The target is protein FlhE from Halomonas.

Target sequence: MKLRTALALVGMLVAADAHATGSWSQQVPGPLLTSPGRTVETLLSPPDAASLSGQLVTRVRWRFDHDSAPGGFEGSLCHQEACVEVIHPFGWTDALYGKPADRSLHFRFRRLSPQGPPIKIRYLQVIVDYR

Starting minibinder: QSLEEEIEELMFELQKYIDKLSKKQYKLFKYIWWNFMDYQMEAQEAKEGEEEEEEEEPFLSKEELKQFKKYLKIILKEVKKQ

Predicted complex (target, then binder):
């Protein structure tokens, strides 16, 4: 339970970051972004989706590495059609709060740089907290 | 509140200031983020009991976790002064 006050007077009213009962994680190889303007998707699936039936996302953390110059690509992290912008190669979001935790997430990457070598995305990892 | 939860809270708060970090602060924060995520992923895999893995000793020691907490607090204090 991640209650900052830890006191009964306050903790029962705060649910913005409701305590997780568990988490799942996945790491996959990242894509190679070769064609400017083309969206490349990369799927990250829970290792045991059957065990997660009825569980709901509370928070998602991500990280990846890349070799792009600043502004060379754009990214988003999606649960089905609900997407959040991925501006930095690591971060967290609660924008997917309440979504089914037994579904895959996917990154969408789109190369923006018109010239230069392919952009390599590597070590794509997520941790999904759920309740 | 466990040490891991304190570190998470600091990391989540510090991420809100990521565009204000110096190059040195950003490199340290990225290093902490990556190692802590690996630590949590390994702890999760052991908990799910995929095999009889020899995972008695955690990837990060208690001392290393305390050092992460210390660095995160320092960076956060510095960036909030701006």
């Amino acid at each position: 339970m991640k209650l900052r006050t830890a006191l009964a007077l306050v903790g029962m009213l705060v649910a913005a970051d409701a305590h997780a009962t568990g988490s799942w994680s996945q790491q996959v190889p990242g894509p190679l972004l070769t064609s400017p303007g083309r969206t490349v998707e990369t799927l990250l699936s829970p290792p045991d989706a059957a065990s997660l039936s009825g569980q709901l996302v509370t928070r998602v953390r991500w990280r990846f590495d890349h070799d792009s110059a600043p502004g060379g690509f754009e990214g988003s992290l999606c649960h089905q059609e609900a997407c959040v912008e991925v501006i930095h190669p690591f971060g967290w979001t609660d924008a997917l709060y309440g979504k089914p935790a037994d579904r895959s997430l996917h990154f969408r990457f789109r190369r923006l740089s018109p010239q230069g070598p392919p952009i390599k995305i590597r070590y794509l990892q997520v941790i999904v907290d759920y309740r | 509140q466990s040490l891991e939860e304190e570190i998470e809270e600091l990391m989540f708060e510090l991420q809100k200031y990521i565009d204000k970090l110096s190059k040195k602060q950003y490199k340290l924060f990225k290093y902490i983020w990556w190692n802590f995520m690996d630590y949590q992923m390994e702890a999760q895999e052991a908990k799910e009991g995929e095999e009889e893995e020899e995972e008695e000793e955690p990837f990060l020691s208690k001392e290393e976790l305390k050092q992460f907490k210390k660095y995160l607090k320092i960076i956060l204090k510095e960036v909030k002064k701006q």

All structures and binding outcomes here are computer predictions, not measurements.

We begin by swapping binder Phe12 to Asp. The Phe ring, on helix 1, lies against target Arg59, Arg61 and Trp92, with a backbone hydrogen bond to Trp92. In predicted binding, the advantage goes to the parent sequence, our best design so far, by a wide margin. Asp touches only Trp92, and the binder shifts. Probably too little replaces the lost packing.

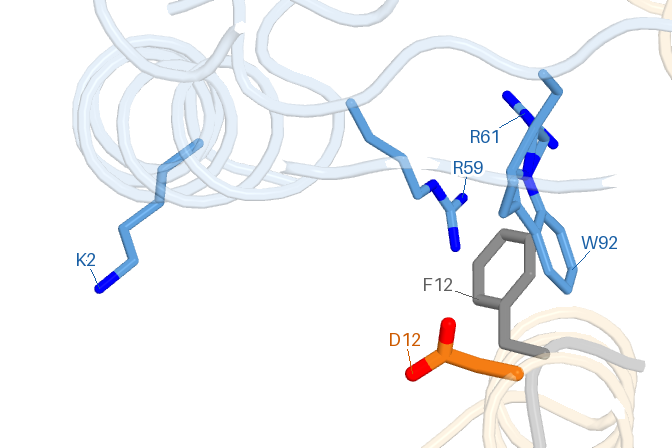
Binder Phe12 to Asp near target Arg59, Arg61 and Trp92, with the old side chain gray, the new one orange and target residues blue. Throughout, dashed lines are the polar contacts of just the one model drawn; the text follows the consensus of the predictions, so the two can differ.

Next come two binder swaps, Gln1 to Leu and Lys30 to Met. Gln1 has no stable contact, while Lys30, on helix 2, pairs with target Asp65 and leans on Phe90. This variant is predicted to bind less tightly than the parent sequence. Leu1 stays free, and Met30 keeps only Phe90. The lost salt bridge may matter, but neither swap is tested alone.

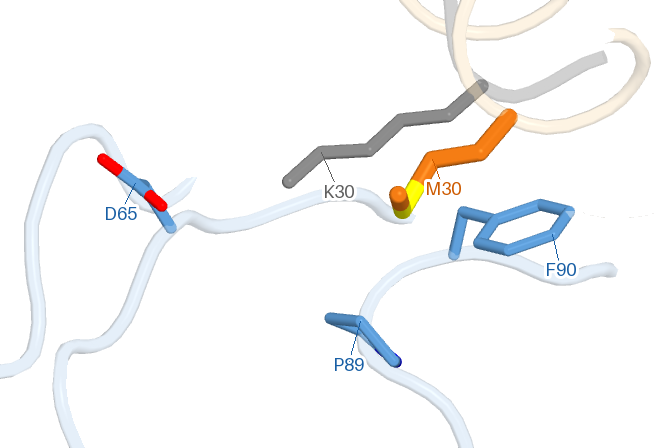
Binder Lys30 to Met, with target Asp65, Pro89 and Phe90.

Binder Ile18 to Val trims a helix 1 residue touching target His88 and Phe90. Computed binding comes out about equal to that of the parent sequence. Val reaches only His88, so this position's contact with Phe90 seems dispensable.

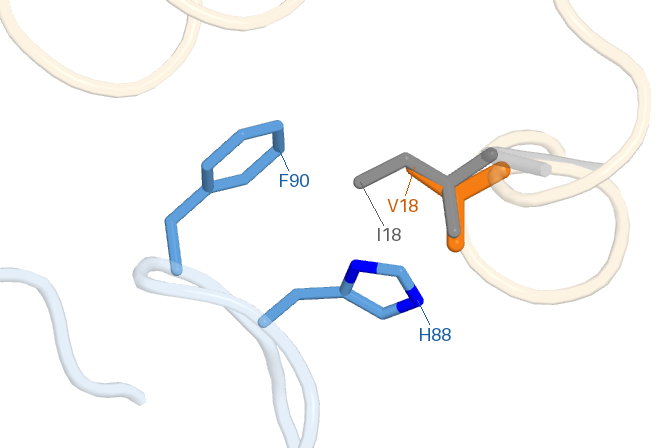
Binder Ile18 to Val, with target His88 and Phe90.

Binder Trp34 to Ala removes a helix 2 ring that covers target Arg63, Phe64, Asp65 and Tyr123. The swap is expected to leave the design better able to bind, and it joins the parent sequence. Ala touches only Arg63, but binder Tyr26 gains a hydrogen bond to target His88, and binder Trp33 now meets target Arg63. Less bulk may let the helix settle better. Note that binder Lys30 loses its salt bridge here, so that pair appears inessential.

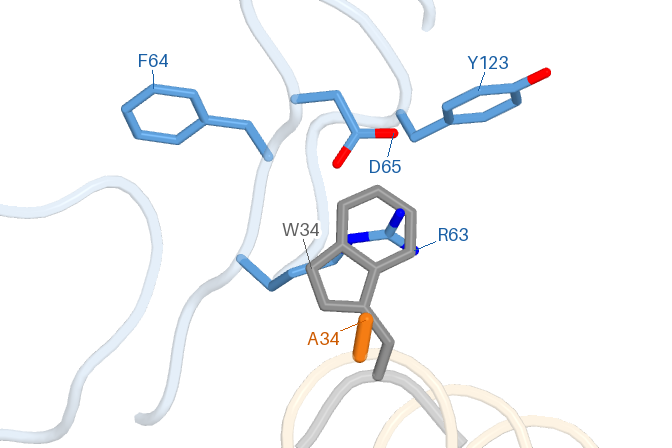
Binder Trp34 to Ala, with target Arg63, Phe64, Asp65 and Tyr123.

Now combine binder Asp19 to Asn with Gln44 to Glu. The old residues hydrogen-bond to target His88 and the backbone of target Ser23, respectively. Against the parent sequence, the prediction is a tie. Asn only grazes His88, while Glu still bonds to Ser23. Either both changes matter little or they offset each other.

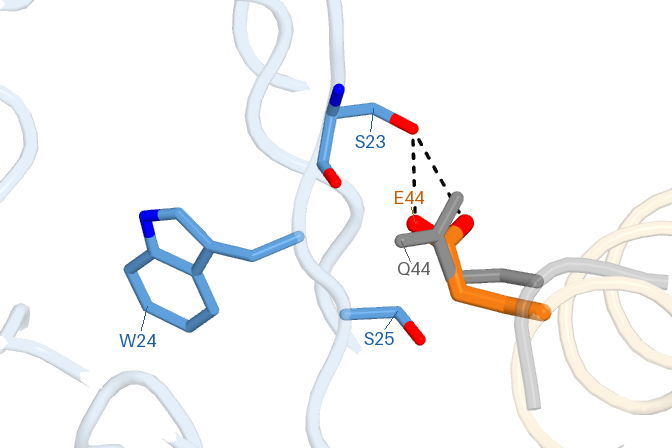
Binder Gln44 to Glu, with target Ser23, Trp24 and Ser25.

Binder Asp19 to Leu changes only the helix 1 residue bonded to target His88. Taken alone, this variant is predicted to bind about as tightly as the parent sequence. Leu makes no lasting contact, suggesting that the hydrogen bond adds little, as is common where water competes.

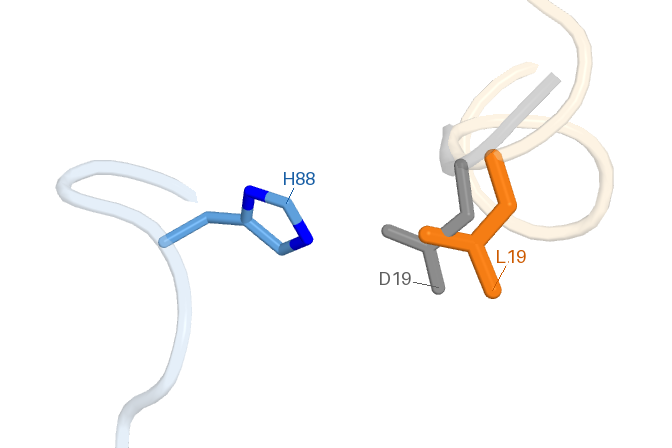
Binder Asp19 to Leu beside target His88.

Binder Glu9 to Gln neutralizes a helix 1 residue with no regular partner on the target. Modelled binding comes out about level with the parent sequence. Gln finds no partner either, which probably explains the result.

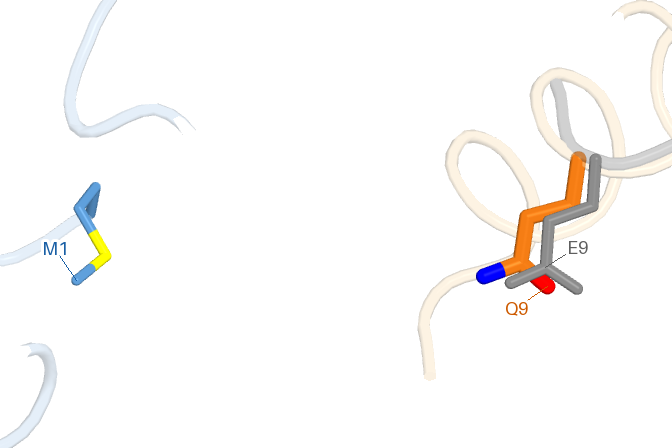
Binder Glu9 to Gln, with target Met1.

Binder Glu48 to Met alters a helix 2 residue that also lacks a stable contact. The design is expected to remain about as able to bind. Met stays unengaged, and a nonpolar side chain presumably offers little unless it is buried.

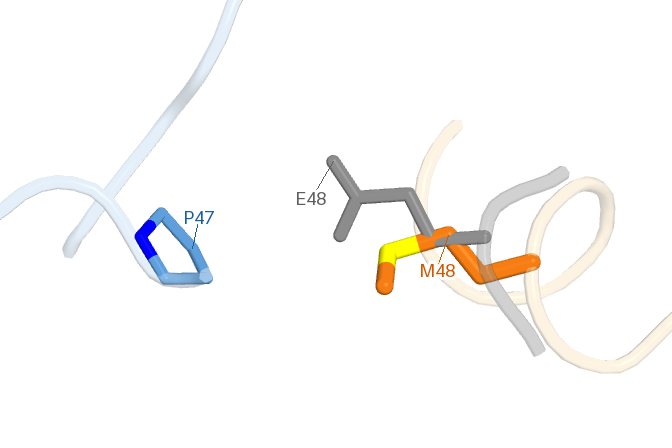
Binder Glu48 to Met, with target Pro47.

Consider binder Trp33 to Met, on helix 2. The Trp rests against target Arg61, Arg63, Phe90, Gly91 and Trp92, and hydrogen-bonds to the backbone of Trp62. The predicted advantage lies with the parent sequence. Met retains only Phe90 and Gly91, and binder Met37 loses touch with target Gln125 and Val126. The likely reason is that Met offers neither the broad indole face nor its hydrogen-bond donor.

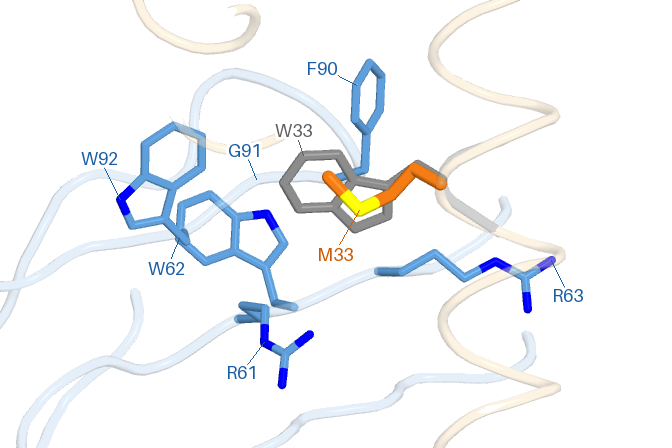
Binder Trp33 to Met, with target Arg61, Trp62, Arg63, Phe90 and Trp92.

Binder Glu8 to Asp shortens the helix 1 acid paired with target Arg61. This variant may well bind as tightly as the parent sequence, according to the prediction. The salt bridge survives, so either length apparently serves.

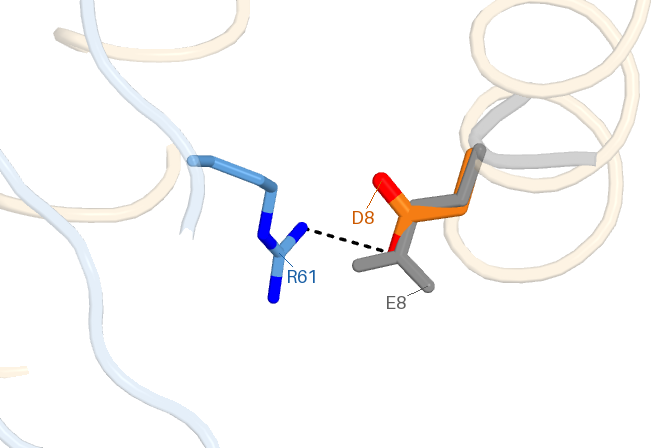
Binder Glu8 to Asp beside target Arg61.

The next step joins binder Phe12 to Asp with Met37 to Phe. Phe12 covers target Arg59, Arg61 and Trp92, while Met37, on helix 2, nestles among target Trp62, Arg63, Gln125, Val126 and Ile127. Computed binding comes out far weaker than for the parent sequence. Asp12 pairs with Arg59 and touches Trp92, Phe37 adds contact with Arg61, and binder Gln44 loses its bond to target Ser23. This step alone cannot apportion the loss.

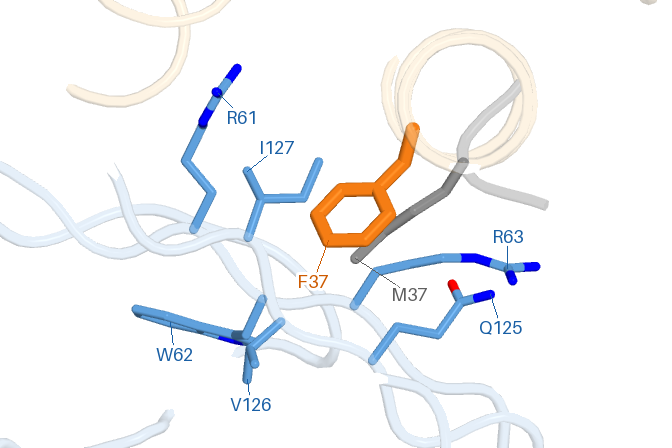
Binder Met37 to Phe from the double swap, with target Arg61, Trp62, Arg63 and Ile127.

Now take binder Met37 to Phe by itself, against those same target strands. It is expected to leave the design less able to bind. Phe keeps every partner of Met and adds target Arg61, so the contacts do not explain the drop; a rigid ring may fit less well than a flexible chain. The larger loss in the previous step suggests that Asp12 contributed there too.

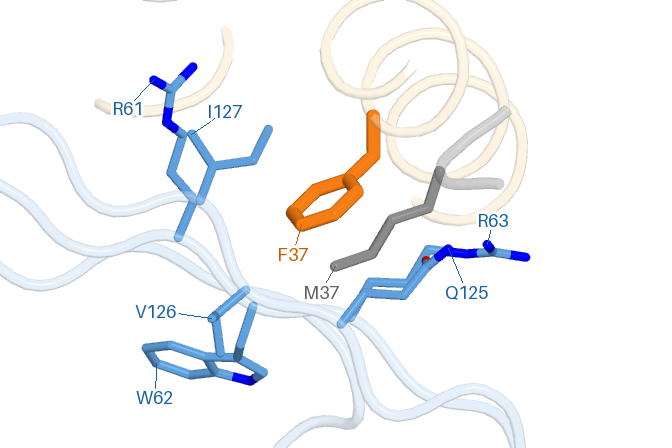
Binder Met37 to Phe alone, with target Arg61, Trp62, Arg63, Gln125, Val126 and Ile127.

Binder Phe12 to Met replaces the ring over target Arg59, Arg61 and Trp92 with a flexible chain. Predicted binding is roughly tied with the parent sequence. Met keeps Arg59, Trp92 and the backbone hydrogen bond, so nonpolar packing seems sufficient without aromaticity.

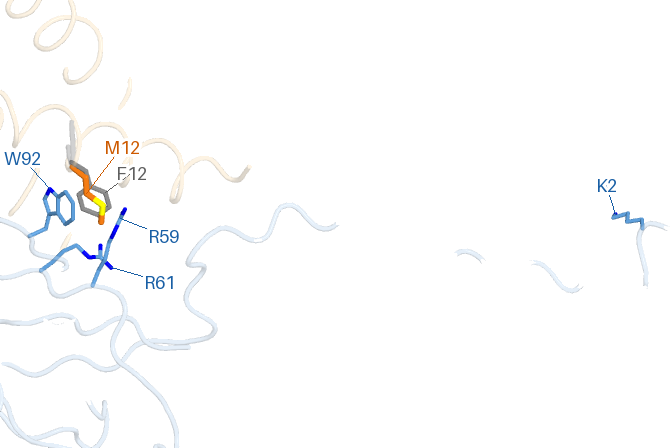
Binder Phe12 to Met, with target Arg59, Arg61 and Trp92.

On binder helix 2, we next swap Gln40 to Arg and Gln44 to Ile. Gln40 hydrogen-bonds to target Arg61 and touches Ile127, while Gln44 bonds to the backbone of target Ser23. The variant is predicted to bind more tightly, and both swaps join Ala34 in the parent sequence. Ile44 spreads across target Ser23, Trp24, Ser25 and Ile127, whereas Arg40 sits near the like charge of target Arg61. The new packing plausibly outweighs any repulsion, but neither swap can be credited separately.

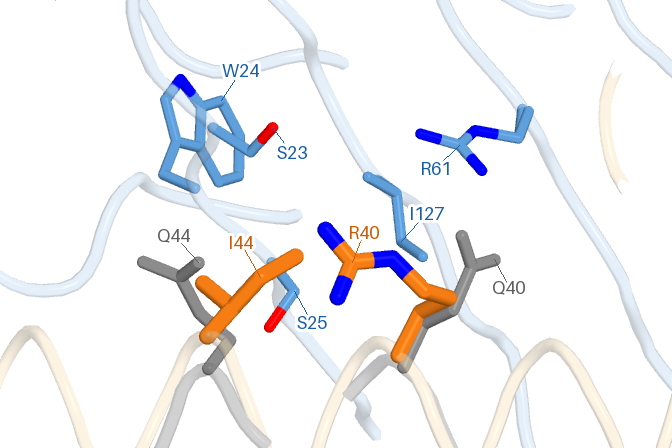
Binder Gln40 to Arg and Gln44 to Ile, with target Ser23, Trp24, Ser25, Arg61 and Ile127.

Binder Trp33 to Gln puts an amide in place of the ring that spans target Arg61, Arg63 and Phe90 through Trp92 and bonds to Trp62. Modelled binding comes out far weaker than for the parent sequence. No reliable bound arrangement emerges, so we cannot read new contacts. Together with the Met result, this suggests that the indole anchors the interface.

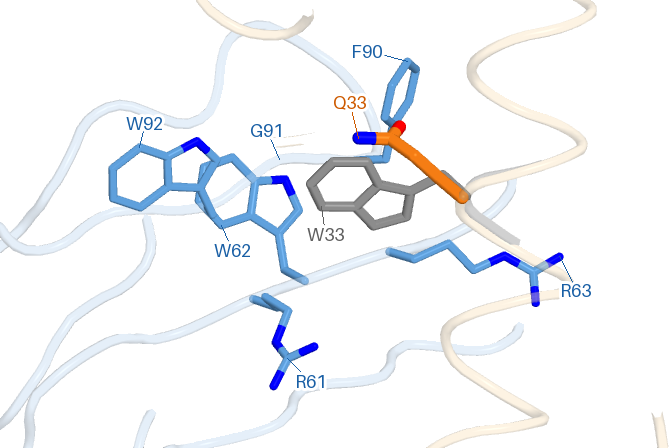
Binder Trp33 to Gln, overlaid on the earlier design's pose, with target Arg61, Trp62, Arg63, Phe90 and Trp92.

We return to binder Phe12 to Asp, with the ring still on target Arg59, Arg61 and Trp92. This time the swap is expected to leave the design about as able to bind. Asp forms salt bridges with both arginines and keeps the packing and backbone bond at Trp92. Perhaps binder Arg40 and Ile44 steady a pose in which charge pairing can replace the ring. A swap's effect can depend on the sequence around it.

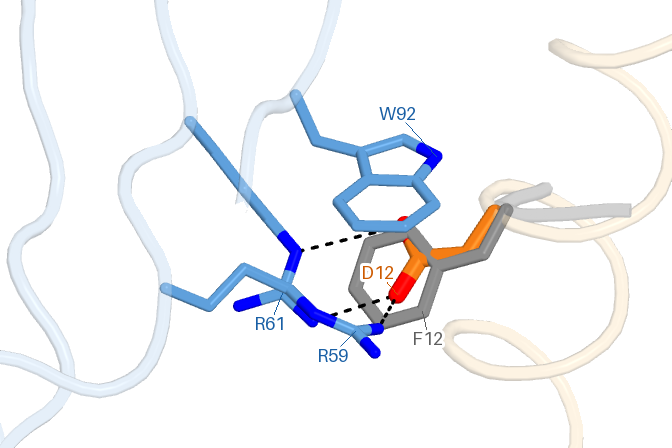
Binder Phe12 to Asp, with target Arg59, Arg61 and Trp92.

Binder Glu48 to Arg reverses a charge that now just brushes target Ser23, Trp24, Ser25 and Pro47. Against the parent sequence, computed binding is a tie. Arg rests on Pro47, a contact probably too peripheral to matter.

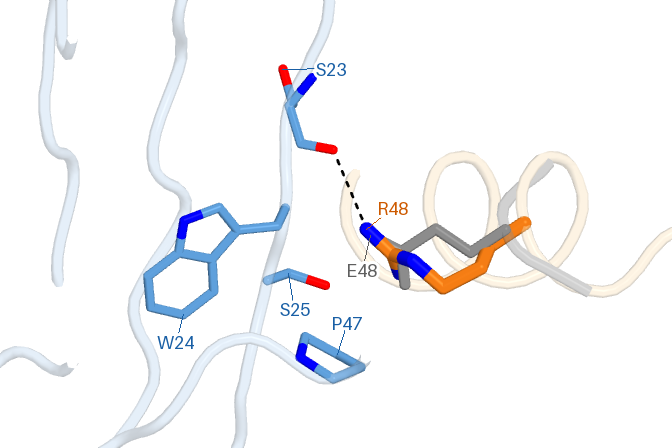
Binder Glu48 to Arg, with target Ser23, Trp24, Ser25 and Pro47.

The best design overall carries Trp34 to Ala, Gln40 to Arg and Gln44 to Ile. It is predicted to bind better than the start, with a confidently modelled interface.

Final sequence: QSLEEEIEELMFELQKYIDKLSKKQYKLFKYIWANFMDYRMEAIEAKEGEEEEEEEEPFLSKEELKQFKKYLKIILKEVKKQ

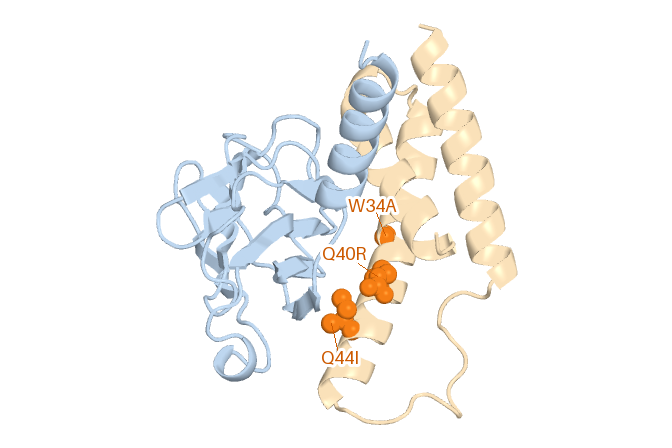
The final complex, with the target pale blue, the binder pale orange and the changed side chains as orange spheres.

What does FlhE want from a binder? The predictions favor Trp at binder position 33, lying across the target strands that carry Arg61 and Trp92 and bonding to the Trp62 backbone. Nearby they favor a small residue at 34 and flexible Met at 37, with Arg40 and Ile44 as a pair farther along the helix. Binder position 12 accepts Phe or Met against target Trp92, but tolerates Asp only in the design carrying that pair. Either acid serves at binder position 8, and positions 9, 18, 19 and 48 tolerate the swaps tried. In the binder, the predictions argue against Met or Gln at 33, bulky Trp at 34, Phe at 37, and Leu1 combined with Met30.